The starting design is a 116-residue nanobody set against a DUF2867 domain-containing protein from Alphaproteobacteria.

Target sequence: MPKARKVAFPVESQLHRNLDQAFYSDAFETDLVDASLTPVAIATRALASTPGWVEGLVELRDRIVSLFRLKQVGRLKLAGGARSLSEPAVGDAFSIFRVVFVDSSELVLGIDDTHLDVRMSFLKRLTDSRASYVVSSWVKTHNVLGRVYMLPVAPVHRLLVSLMMRGVRM

Starting nanobody: QLQLVESGGGLVQAGGSMRLSCAASGTVRIFEMGWHRQAPGKQRELVAKIILSYPLYDDSVKGRFTISRDNTKNTVYLQMNSLKVEDTAVYYCAAVTVDKPNTDYWGQGTQVTVSS

Structure prediction before any mutation:
Amino acid sequence: MPKARKVAFPVESQLHRNLDQAFYSDAFETDLVDASLTPVAIATRALASTPGWVEGLVELRDRIVSLFRLKQVGRLKLAGGARSLSEPAVGDAFSIFRVVFVDSSELVLGIDDTHLDVRMSFLKRLTDSRASYVVSSWVKTHNVLGRVYMLPVAPVHRLLVSLMMRGVRM
Amino acid sequence: QLQLVESGGGLVQAGGSMRLSCAASGTVRIFEMGWHRQAPGKQRELVAKIILSYPLYDDSVKGRFTISRDNTKNTVYLQMNSLKVEDTAVYYCAAVTVDKPNTDYWGQGTQVTVSS
């Protein structure tokens, strides 16, 4: 099976419009064995393939933020009540993320906080003879502290994307 | 395939407590489990859920209800404290699996009645 490959940020992604605002961005593509999988289904497999300590890293960041007496934002809550577990709507929780955008081709997940905004996209591509998915990351920083925070986080993020792409290919 | 079996419902006085249980049969990997409720004449609404290891609550129950999961038994629990008459409903367990993420699995429901 072909391995995940780094690609240009997809022009068809909802995040492409604001790509110039990103402090950090990347995109990785892999061929999809099961072309019937939706972006939501792919994101489910990708997140389930990451270790549980990933959620602990978000908690550690929040503790560091509070140590510097900075205001926390991005606390997750249920929005308007869920309608279907397997078909989330914009505003619904999806693990540590909130759904920012969803349609038949793309799911965008997000976390907003005082220092940075994070977006992750799961985009389905169909060509004449094959299907693939692109997992994209987009980070906008709001201040110098956000930019400094990204230095040690970026290498860990690339590792986590590699793990997610293994789950997507399965 | 996957079956969800709820237990623990019944009658309780306002201000009281109750614990619901939901056991999932099978060896499938669970992505999400949670509780929804439906009062007479109302739409089914989410109460609380765990996505992977992360618990989430509707604002109406936050601070009063606690959801927890025993992964060794594929069982989710809802501890309901400080119950109000407004909490009276049929409570349904729901789940999404990693293997079939487009399918919602539902239990048959358990009645919770809170008397004044």

Every structure and outcome here comes from comparing computed models, with nothing measured. Residues are numbered sequentially along each chain, without an antibody scheme.

The nanobody gathers His36, Ala94, Val96 and Trp106 around Leu85 in a target loop, while its Asp104 hydrogen-bonds to that loop. Its CDR1 and CDR3 meet the target helix carrying Thr44 and Ala48, and CDR2 covers target residues Ala93 to Ile96.

## Candidate 1

Should the Y54L, T103F and D104S variant bind worse than the starting design?

Result: Yes, it is predicted to be far worse. Binder Tyr54 originally rests on target Ser95 and Ile96, Thr103 grazes target Ser86, and Asp104 hydrogen-bonds to target Ser84, Leu85 and Ser86. A short, neutral serine may not sustain that network, but the variant has no reliable pose to check.

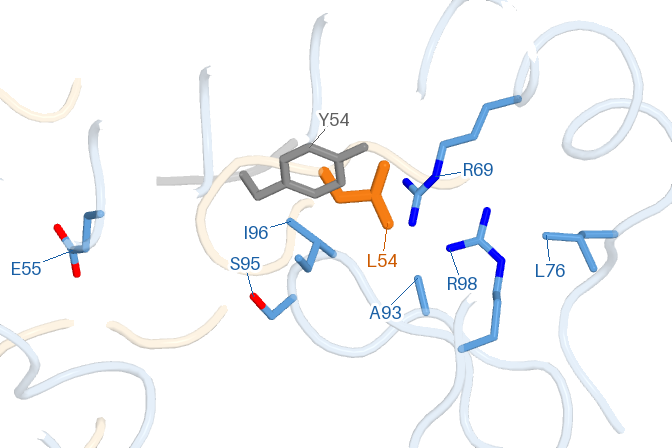
Y54L near target Ser95 and Ile96, with the old side chain gray, the new one orange and target residues blue. Only one of the repeated predictions is pictured each time, with dashes for its possible hydrogen bonds; only those that persist from model to model count as bonds in the text.

## Candidate 2

How do E32L, I51Y and V96Y affect the binder?

Result: The variant probably matches the start, which stays. It adopts a different pose. Binder position 51 leaves target Ala93 to Ser95 for a patch including Val90 and Arg98, where its tyrosine hydrogen-bonds to target Asp112. Binder positions 32 and 96 both leave target Leu85.

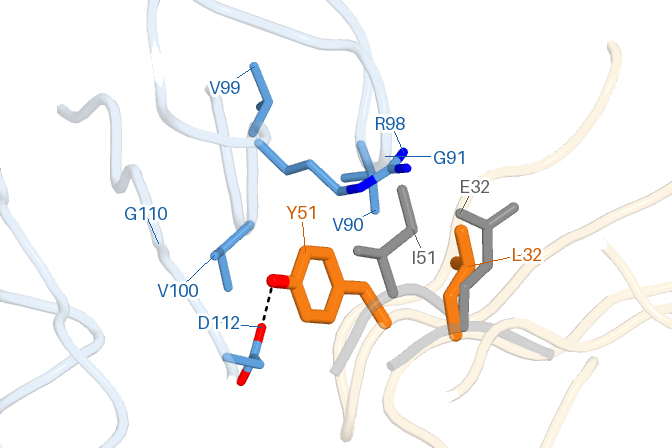
I51Y and E32L near target Val90, Gly91 and Asp112, with the old binder laid onto the new pose.

## Candidate 3

Do D58E, D99N and D104S improve, impair or maintain binding?

Result: They are predicted to impair it severely, and no dependable pose emerges. Binder Asp58 has no steady contact to lose, and Asp99 only brushes target Arg45. Suspicion therefore falls on losing binder Asp104 and its hydrogen bonds, a change shared with candidate 1.

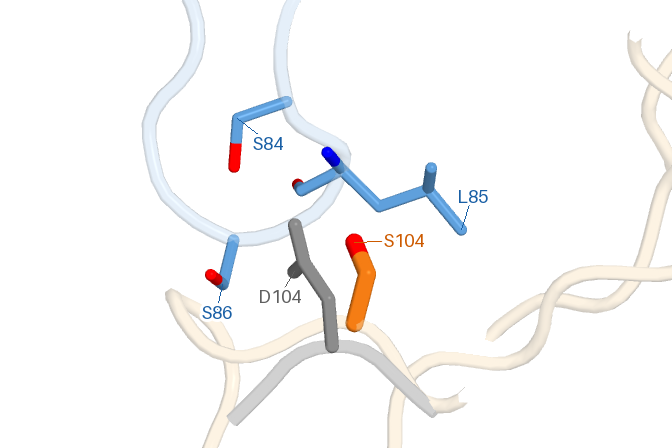
D104S beside target Ser84, Leu85 and Ser86, with the variant laid onto the earlier pose.

## Candidate 4

Are V96L, T103P and D104Y worth making?

Result: Probably not; binding is predicted to fall. All three positions start near target Ser86. Tyrosine removes the hydrogen-bonding carboxylate, leucine reshapes the packing against target Leu85, and proline restricts the backbone. Without a trustworthy pose, any could be responsible.

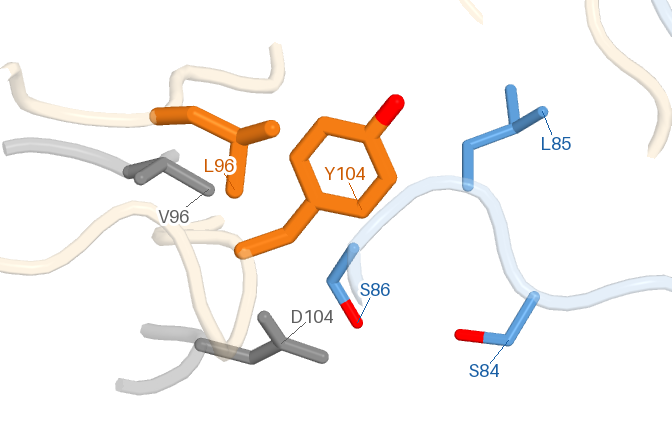
D104Y and V96L beside target Ser84, Leu85 and Ser86.

## Candidate 5

Should L56S, V96I and T103E weaken binding?

Result: No, predicted binding is far better, making this the best design so far. Binder Leu56 presses on target Leu76 and Ala93, whereas serine only skims them. Binder Ile96 keeps valine's contacts with target Leu85 and Ser86, and Glu103 finds no steady partner.

Binder Lys49 now hydrogen-bonds to the backbone of target Ala93 and takes over from Ile51 in packing there. The smaller serine may let CDR2 settle more comfortably, though its effect is not isolated.

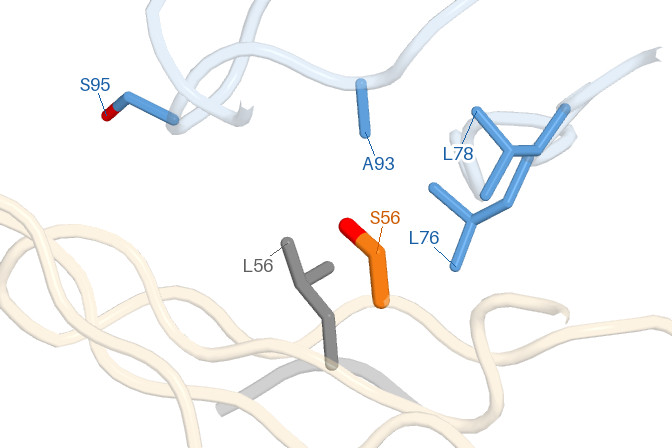
L56S near target Leu76, Leu78 and Ala93.

## Candidate 6

How does adding L52F, S56M and P101R compare with the best design so far?

Result: It probably underperforms by a wide margin. Beforehand, binder Pro101 nestles among target Leu37, Ala41, Thr44 and Arg45, and binder Leu52 meets target Leu47 and Ala48. All three replacements are larger, so crowding is plausible, but the new pose is too uncertain to tell.

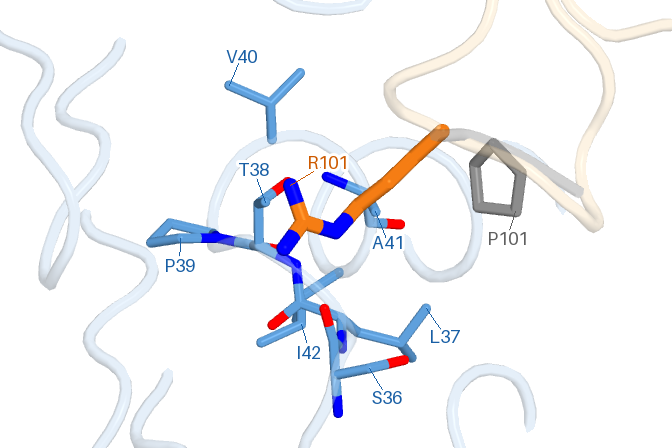
P101R near target Leu37, Thr38 and Ala41, with the variant laid onto the earlier pose.

## Candidate 7

Does E32V help binding, hurt it or leave it alone?

Result: It is predicted to help, and is carried forward. Both side chains touch target Leu85, but a compact, nonpolar valine presumably suits that leucine better than a charged glutamate. Binder Phe31 also gains target Leu47 and Ala48, and binder Lys49 reaches target Leu85. The gain comes despite lost hydrogen bonds to target Glu55 and Ser84.

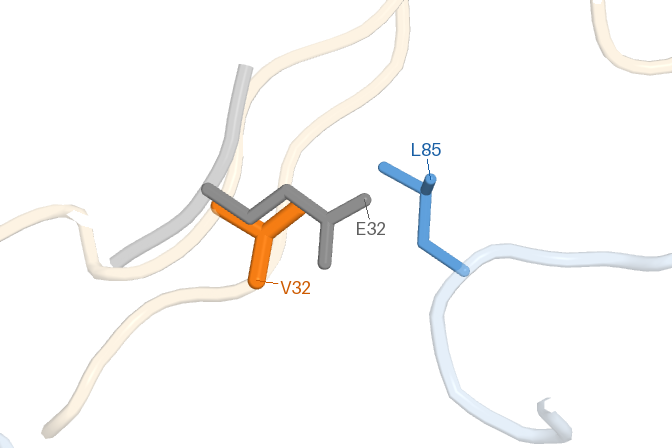
E32V beside target Leu85.

## Candidate 8

Is Y54A worth it?

Result: Probably not; weaker binding is expected. The binder's tyrosine spans target Ser95 and Ile96, while alanine reaches only Ser95. The ring seems to supply useful hydrophobic contact that a methyl group cannot.

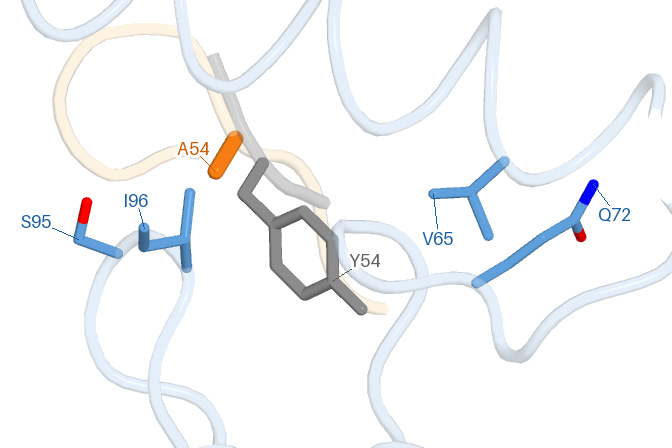
Y54A near target Ser95 and Ile96.

## Candidate 9

Should V32E, I96F and N102S bind worse than the best design so far?

Result: Yes, far worse by prediction, with no convincing pose. V32E undoes a favorable mutation beside target Leu85, and phenylalanine may crowd the same loop. Serine may also be too short to keep binder Asn102's hydrogen bonds to the backbone of target Ser36 and Thr38.

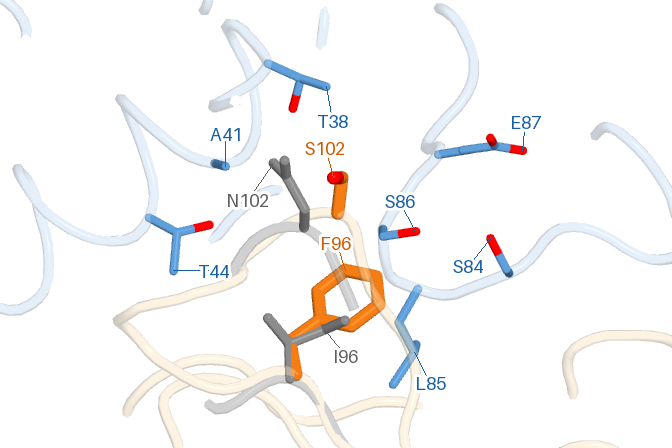
N102S and I96F near target Thr38, Leu85 and Ser86, with the variant laid onto the earlier pose.

## Candidate 10

What do L52R, I96V and E103T do to the binder?

Result: The variant probably outperforms the best design so far, and replaces it. Binder Leu52 makes only glancing contact with target Leu47 and Ser95. Arginine instead forms a salt bridge with target Glu55 and hydrogen-bonds to the backbone of target Leu47 and Thr50.

The other mutations restore starting residues without changing their own contacts, while binder Asp104 regains its bond to target Ser84. Arginine's reach and charge are the likeliest explanation, though it is not tested alone.

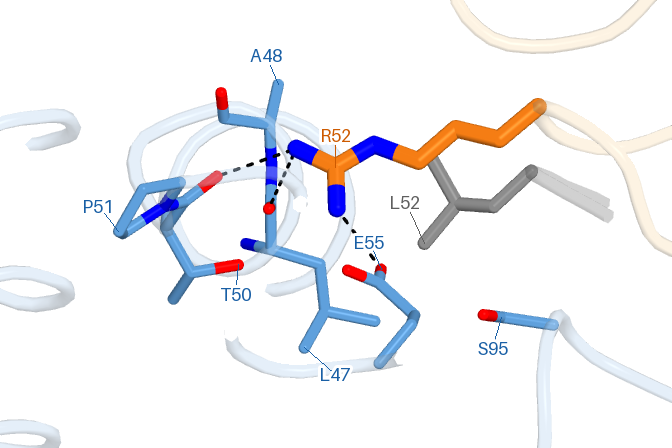
L52R among target Leu47, Thr50 and Glu55.

## Candidate 11

Do V32M, G34W and I51W strengthen, weaken or preserve binding?

Result: They are expected to weaken it greatly. Binder position 32 trades target Leu85 for Phe94, while binder Trp34 presses on the leucine that glycine scarcely touches. Binder position 51 shifts from target Phe94 and Ser95 to Ser95 and Ile96. Binder Leu46 and Lys49 both lose target Leu85, suggesting that the added bulk disrupts the fit.

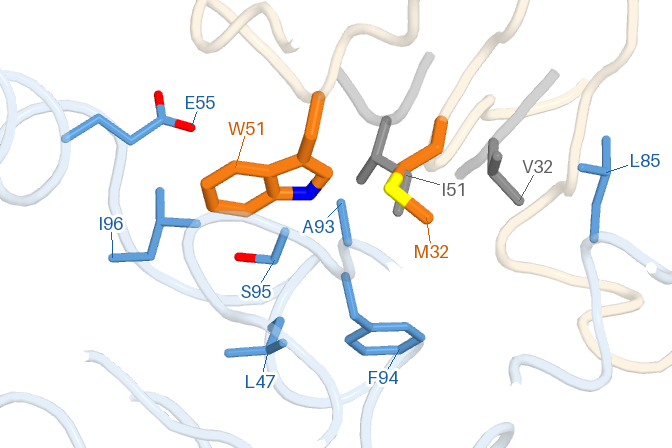
I51W and V32M near target Leu85, Phe94, Ser95 and Ile96.

## Candidate 12

Would F31Y, K49R and A94D pay off?

Result: Probably not; modelled binding drops. Binder Arg49 keeps lysine's contacts and adds a salt bridge to target Asp92. However, binder Tyr31 loses target Phe94, and binder Asp94 puts a charge where alanine meets target Leu85. Burying that charge may cost more than the salt bridge returns.

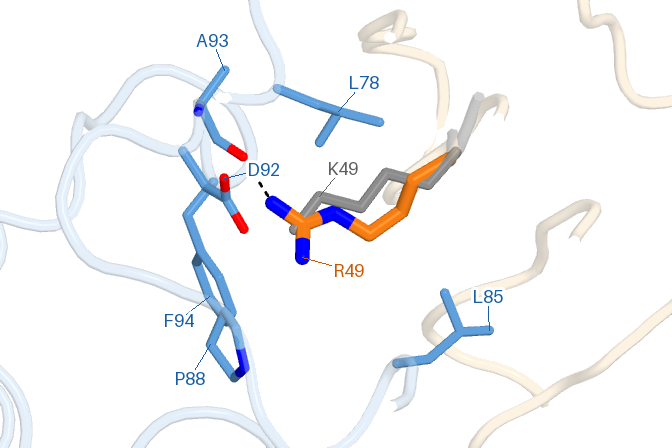
K49R near target Leu78, Leu85, Asp92 and Ala93.

## Candidate 13

Should the F31M variant bind less well?

Result: No, predicted binding is about the same, and binder Phe31 stays. Methionine keeps target Thr44, Leu47 and Ala48 but loses Phe94, while binder Arg29 gains packing against target Ala48. A flexible hydrophobic chain appears able to stand in for the ring.

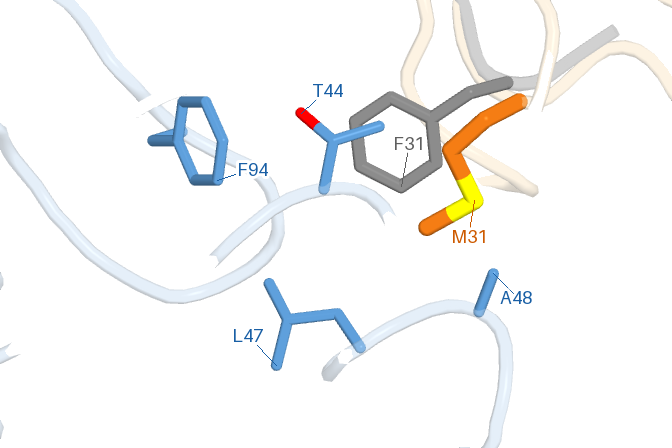
F31M near target Thr44, Leu47, Ala48 and Phe94.

## Candidate 14

How does P55W fare against the best design so far?

Result: It probably underperforms. The binder's proline lightly touches target Arg75 and Leu76, and tryptophan merely brushes target Val73, Gly74 and Leu76. The contacts do not explain the decline; proline may help shape CDR2.

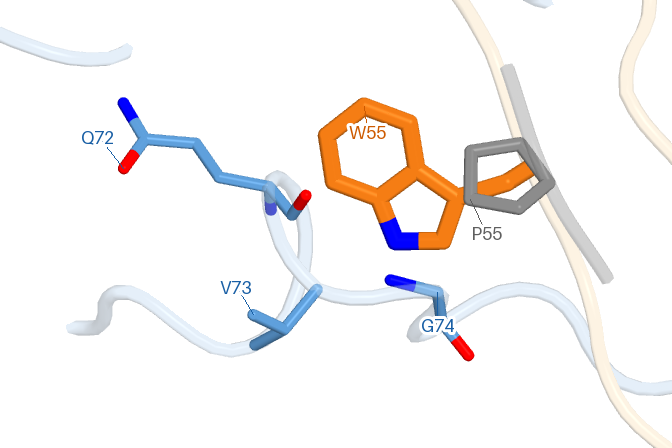
P55W near target Gln72, Val73 and Gly74.

## Candidate 15

Do R52L, S56L and T97D raise, lower or maintain binding?

Result: They are predicted to lower it sharply. Binder position 52 gives up its backbone hydrogen bonds and its salt bridge to target Glu55 for packing against target Ala48. Binder Leu56 adds target Ala93 to serine's contacts, but neighboring Tyr57 loses its backbone bond to target Leu78. Binder Asp97 loses threonine's faint contact with target Thr44. The lost polar contacts in CDR2 plausibly drive the decline.

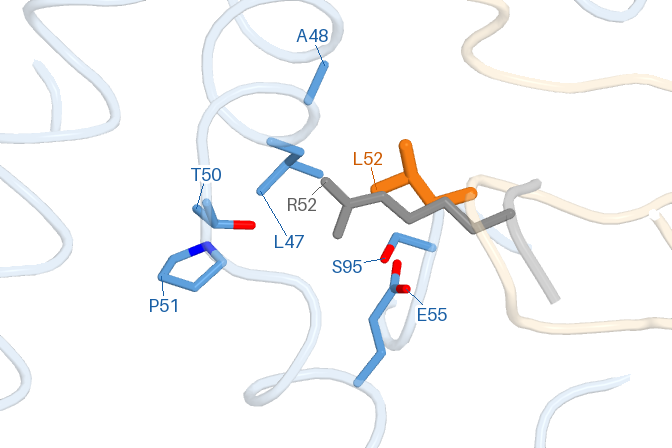
R52L near target Leu47, Ala48, Thr50 and Glu55.

## What the target favors

Candidate 10 ranks best overall, with a confidently modelled interface and far better predicted binding than the start. It differs from the start by E32V, L52R and L56S.

Final nanobody: QLQLVESGGGLVQAGGSMRLSCAASGTVRIFVMGWHRQAPGKQRELVAKIIRSYPSYDDSVKGRFTISRDNTKNTVYLQMNSLKVEDTAVYYCAAVTVDKPNTDYWGQGTQVTVSS

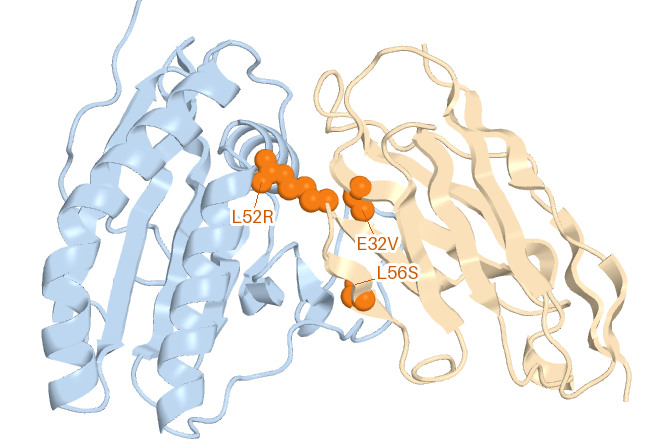
The final complex, with the target pale blue, the binder pale orange and the side chains changed by E32V, L52R and L56S as orange spheres.

The predictions favor a snug, largely nonpolar pocket for target Leu85, including binder Val32, Ala94 and Val96, with Asp104 hydrogen-bonding to the surrounding target loop. Along the target helix, they favor phenylalanine or methionine at binder position 31, with Pro101 and Asn102 retained nearby.

In CDR2, they favor Arg52 reaching target Glu55, a tyrosine ring at 54, proline at 55 and a small serine at 56. They disfavor replacing binder Asp104 and placing negative charge or bulky rings in the pocket for target Leu85. Only binder positions 31, 32, 54 and 55 are tested singly, so the other preferences are inferred from contacts and combined mutations.